A nanobody against an Acinetobacter DUF1871 protein

The nanobody covered a mostly helical surface of its target, a DUF1871 domain-containing protein from Acinetobacter, where hydrophobic side chains lay among many acidic ones.

Target sequence: MNTEDKSDFFIHQLHEILLKDWDPKNIQKKPEFEDEYDSYIEDLLDIFAEENASQTQIVELLLYIEDTLSLKPNEKRAVSVADKIWQAFEEFIS

Starting nanobody: QVQLVESGGGLVQAEGSLRLSCLVSGDISIILMMGWYRQAPGKQREFVARILGGSRTKYADSVRGRFTISKDNSKKTLYLQMGSLQPEDTAVYYCRLTAFGTYWGQGTQVTVSS

All structures and binding outcomes here were computed from models of the complex, not measured. Numbering is sequential along each chain. Every mutation was made in the nanobody, on the best design so far, called the template.

1. G54K and R56T, both in CDR2, were predicted to impair binding severely. The backbone of G54 had hydrogen-bonded to target D8, while R56 had touched target H15 and formed salt bridges with E34 and D38. The variant could not be placed reliably, and either mutation might have been responsible.

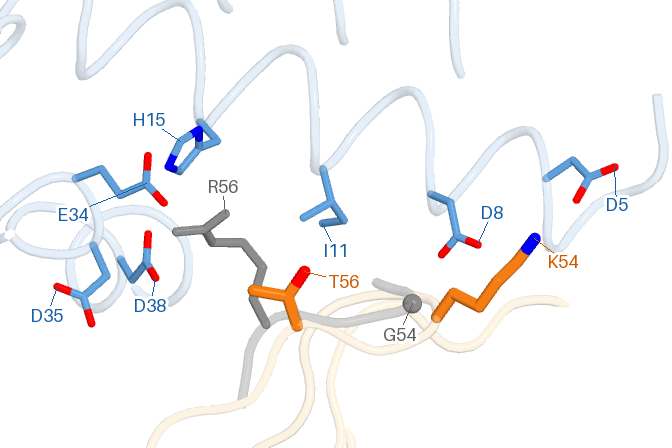
G54K and R56T near target D8, H15, E34 and D38, with old side chains gray, new ones orange and target residues blue. Throughout, dashed lines are the polar contacts of just the one model drawn; the discussion ignores those that don't recur across predictions.

2. S29V in CDR1 and L52D in CDR2 were predicted to weaken binding greatly, and the complex became uncertain. S29 had bonded to target T3 through its backbone, which valine could also offer. The likelier problem was aspartate, a negative charge where leucine had nestled against target I11 and I41.

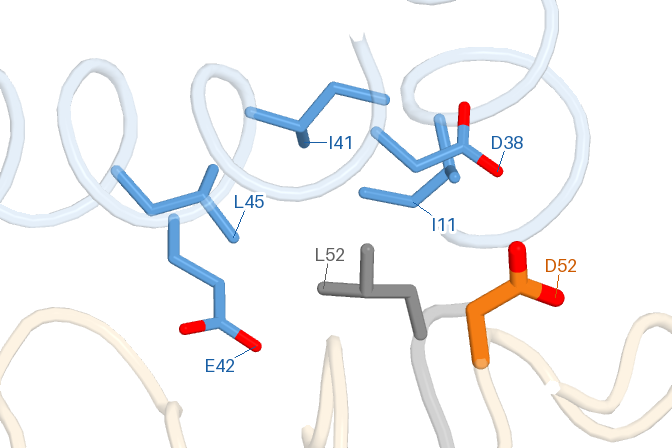
L52D beside target I11, I41 and E42.

3. Combining R50F and R56S in CDR2 with F100Y in CDR3 sharply impaired predicted binding. Both arginines had paired with target acids, R50 with E42, and F100 had rested on target F48, F89, F92 and I93. No dependable complex emerged, though shedding positive charge against this acidic surface was a plausible cause.

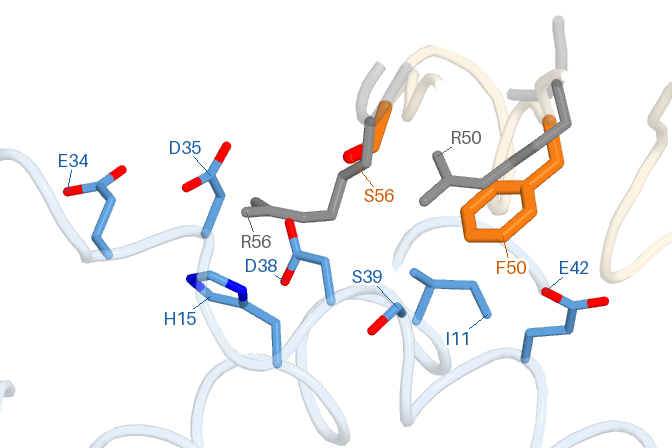
R50F and R56S near target H15, E34, D38 and E42.

4. I30L in CDR1 and G101R in CDR3 were predicted to improve binding, and the variant became the template. I30 had leaned on target F92, whereas leucine also reached T3 and K6, suggesting a better-fitting shape. R101 found no lasting partner where glycine had grazed target A49, although its charge may have helped.

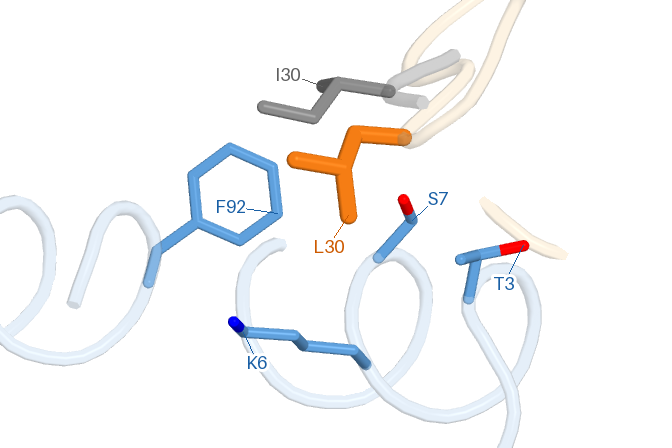
I30L among target T3, K6, S7 and F92.

5. The CDR3 mutations T98I and T102S left predicted binding essentially unchanged and were not kept. Neither threonine had held a steady contact. I98 now met target L45 and S102 brushed A49, but the nanobody's M33 lost target E42 and its R56 lost E34 and D38, so gains and losses may have canceled.

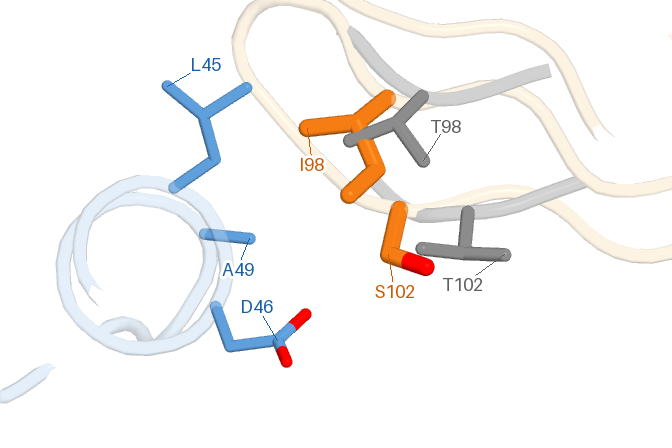
T98I and T102S near target L45, D46 and A49.

6. I31Y and L32F in CDR1, with G53W in CDR2, were predicted to impair binding drastically. The backbone of I31 had bonded to target S7, L32 had sat among target S7, F10, I11, L45 and F92, and G53 had skimmed D8 and I11. Three aromatic rings may have crowded this area, but the model was too uncertain to show it.

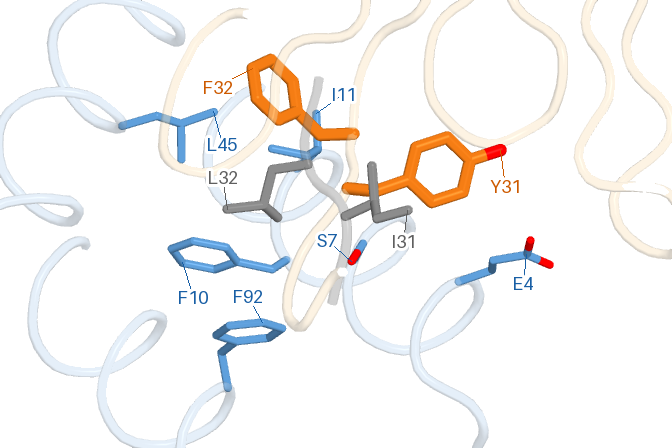
I31Y and L32F near target S7, F10, I11, L45 and F92.

7. With I31F, L32I and G54N, predicted binding again fell steeply, leaving no trustworthy arrangement. These positions had supplied backbone bonds to target S7 and D8 and the hydrophobic contacts of L32. Isoleucine matches leucine in size but branches nearer the backbone, so it may have fitted poorly, though it was not tested separately.

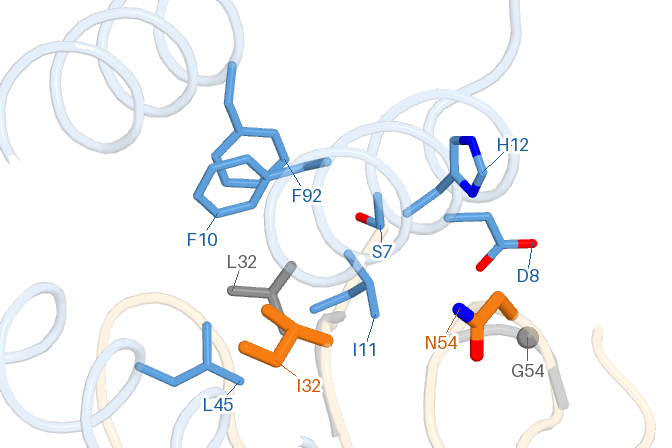
L32I and G54N, laid onto the template's pose, near target D8, F10, I11 and L45.

8. G54S and K58R in CDR2, together with T98I, were predicted to improve binding greatly, giving a new template. Serine kept the backbone bond to target D8, added a further hydrogen bond to it and touched E4. Where lysine had only skimmed target S39 and E42, R58 lay against the first and formed a salt bridge with the second. I98 met target L45, and framework K71 paired with target E4. Since T98I had brought no net gain in trial 5, the CDR2 pair probably mattered more.

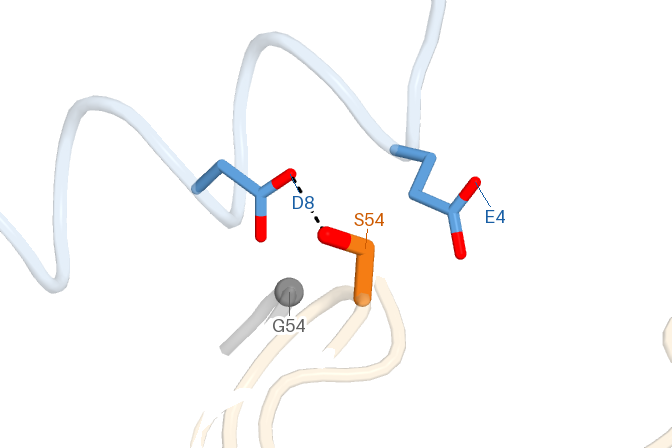
G54S beside target E4 and D8.

9. I31T and T102N were predicted to impair binding. T31 preserved the backbone bond to target S7, and N102 brushed A49 as threonine had. The contacts did not explain the decline.

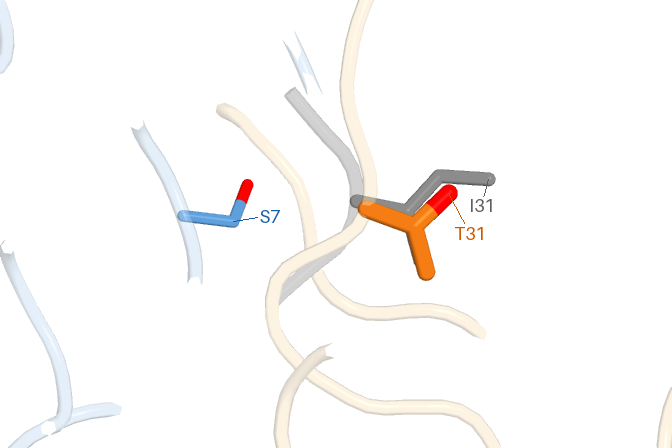
I31T beside target S7.

10. G53A and S54N made little difference to predicted binding, so the template stood. Alanine touched target S7, a contact glycine had lacked, while asparagine traded serine's bonds to target D8 for contact with I11. The new packing may have offset the lost bonds. Asparagine's tolerance here also pointed toward the CDR1 mutations as the trouble in trial 7.

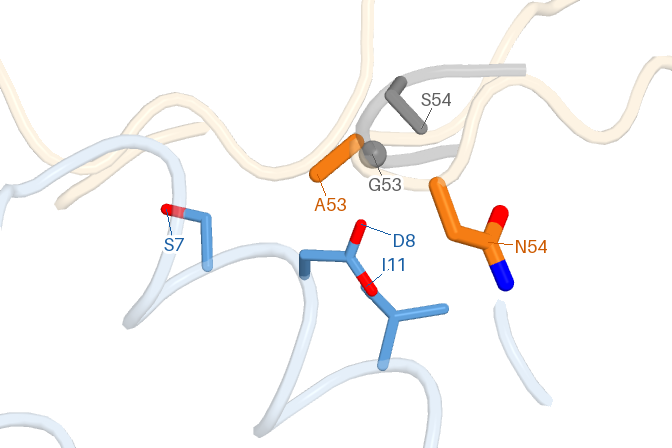
G53A and S54N near target S7, D8 and I11, with the old binder laid onto the new pose.

11. T57I in CDR2, with F100L and T102S in CDR3, was predicted to improve binding, and all three were carried forward. Position 57 had no steady target contact before or after, and 102 still grazed A49. F100 had by now only skirted target F48 and A49, while leucine also lightly touched F92 and I93. Such faint changes left the gain largely unexplained.

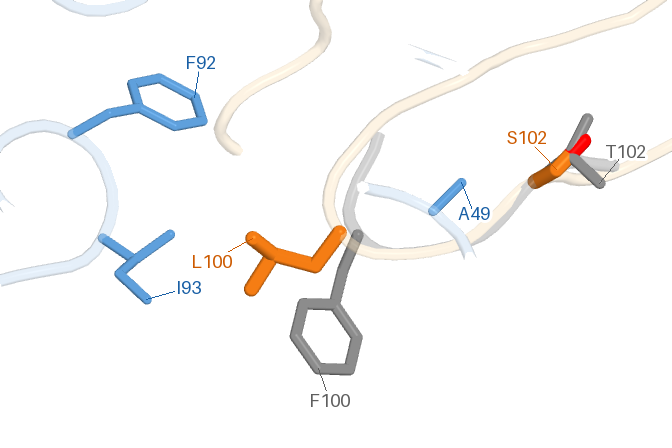
F100L and T102S near target A49, F92 and I93.

12. S54R, R56L and S102N together impaired predicted binding. R54 gained salt bridges to target E4 and D5 but kept only serine's backbone bond to D8. L56 scarcely reached target I11, where arginine had lain against I11 and H15, and N102 still brushed A49. The nanobody also lost its L52 contact with I11 and its K71 bridge to E4, which may have outweighed the new charge pairs.

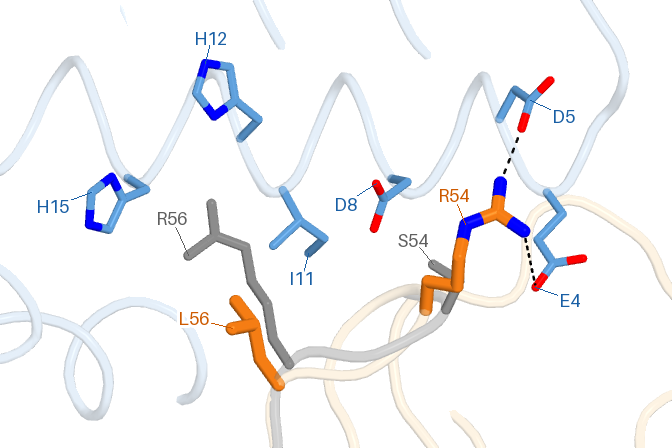
S54R and R56L near target E4, D5, D8, I11 and H15.

13. Swapping isomers with L30I and I98L was predicted to impair binding. I30 retained target T3, K6 and F92, and L98 added A49 to L45, although the nanobody's R101 lost a contact it had acquired with target E51. With so much preserved, subtle differences in shape were a possible explanation.

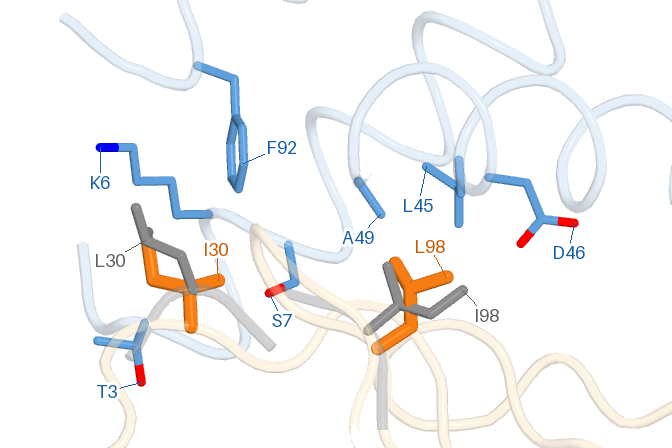
L30I and I98L near target T3, K6, L45, A49 and F92.

14. L30I and L32Y, joined by R96V in CDR3, were predicted to impair binding heavily, and the variant had no well-defined placement. Both leucines had lain against target F92, and R96 had formed a salt bridge with target D46. Losing that bridge, or forcing a larger, more polar residue into position 32, could have been costly.

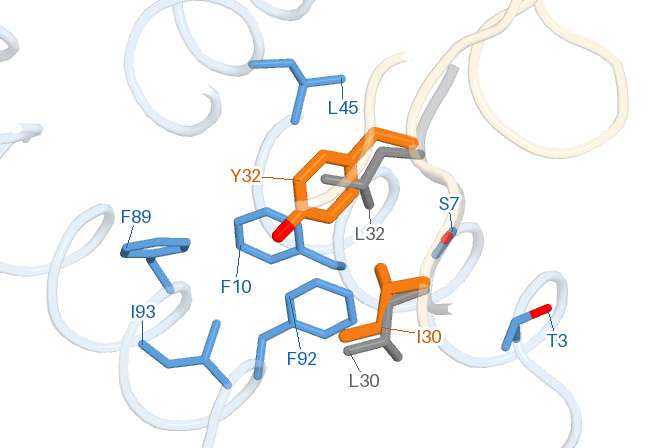
L30I and L32Y near target T3, F10, L45 and F92.

15. L32F with R58L produced a large drop in predicted binding. Phenylalanine kept leucine's target neighbors, but the nanobody's L30 lost target K6 and its L52 lost I11, hinting that the ring shifted the fit. L58 touched target D38 but gave up S39 and the salt bridge to E42, which the nanobody's R96 took over.

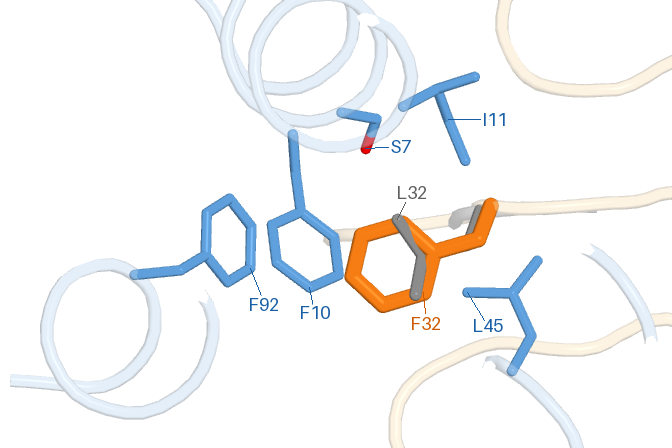
L32F among target S7, F10, I11, L45 and F92.

16. I98L and L100F were predicted to impair binding substantially. L98 still met target L45, and F100 pressed on I93 in place of leucine's light, scattered touches, while the nanobody's R101 again lost target E51. These modest shifts did not account for so large a loss.

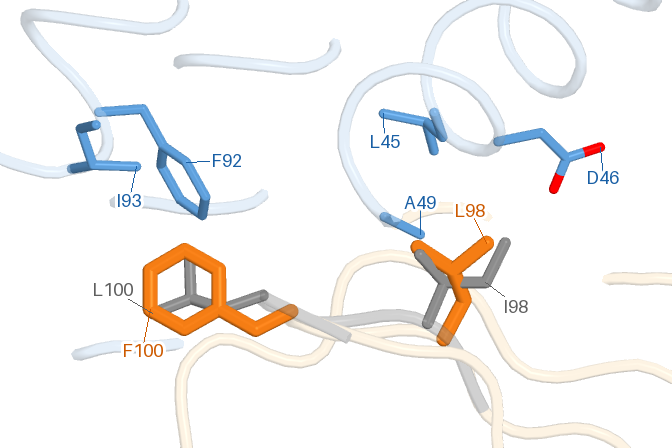
I98L and L100F near target L45, A49, F92 and I93.

The best design overall came from trial 11. It carried I30L, G54S, T57I, K58R, T98I, F100L, G101R and T102S, and was predicted to bind far better than the starting nanobody, through a confidently modeled interface.

Final nanobody: QVQLVESGGGLVQAEGSLRLSCLVSGDISLILMMGWYRQAPGKQREFVARILGSSRIRYADSVRGRFTISKDNSKKTLYLQMGSLQPEDTAVYYCRLIALRSYWGQGTQVTVSS

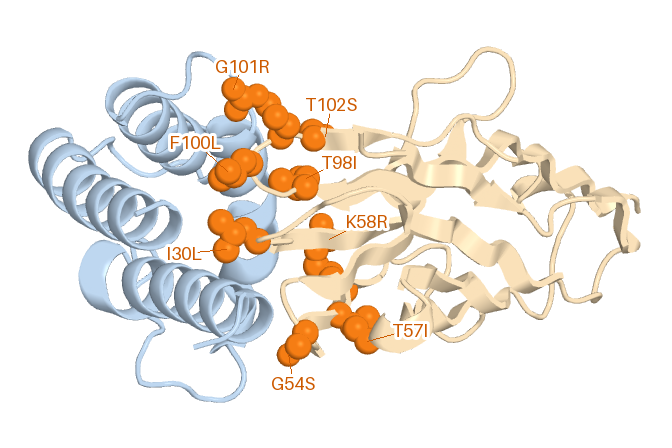
The whole final complex, with the target pale blue, the binder pale orange and side chains that differ from the start as orange spheres.

On this target, the predictions favored aliphatic side chains at the center of the interface: the nanobody's L32 among target F10, I11, L45 and F92, L30 against T3, K6 and F92, L52 on I11 and I41, and I98 on L45, with L100 at the edge. Around them, they favored polar partners: the backbone of I31 for target S7, a small hydrogen-bonding S54 for D8, and positively charged K71, R58 and R96 for E4, E42 and D46, with R56 lying along I11 and H15.

The predictions argued against aromatic residues at nanobody positions 31 and 32, an acid at 52, and replacing the arginines at 56, 58 or 96. Even exchanging leucine and isoleucine at 30, 32 or 98 deserved caution. Since mutations always came in groups, these preferences remained inferences about any single position.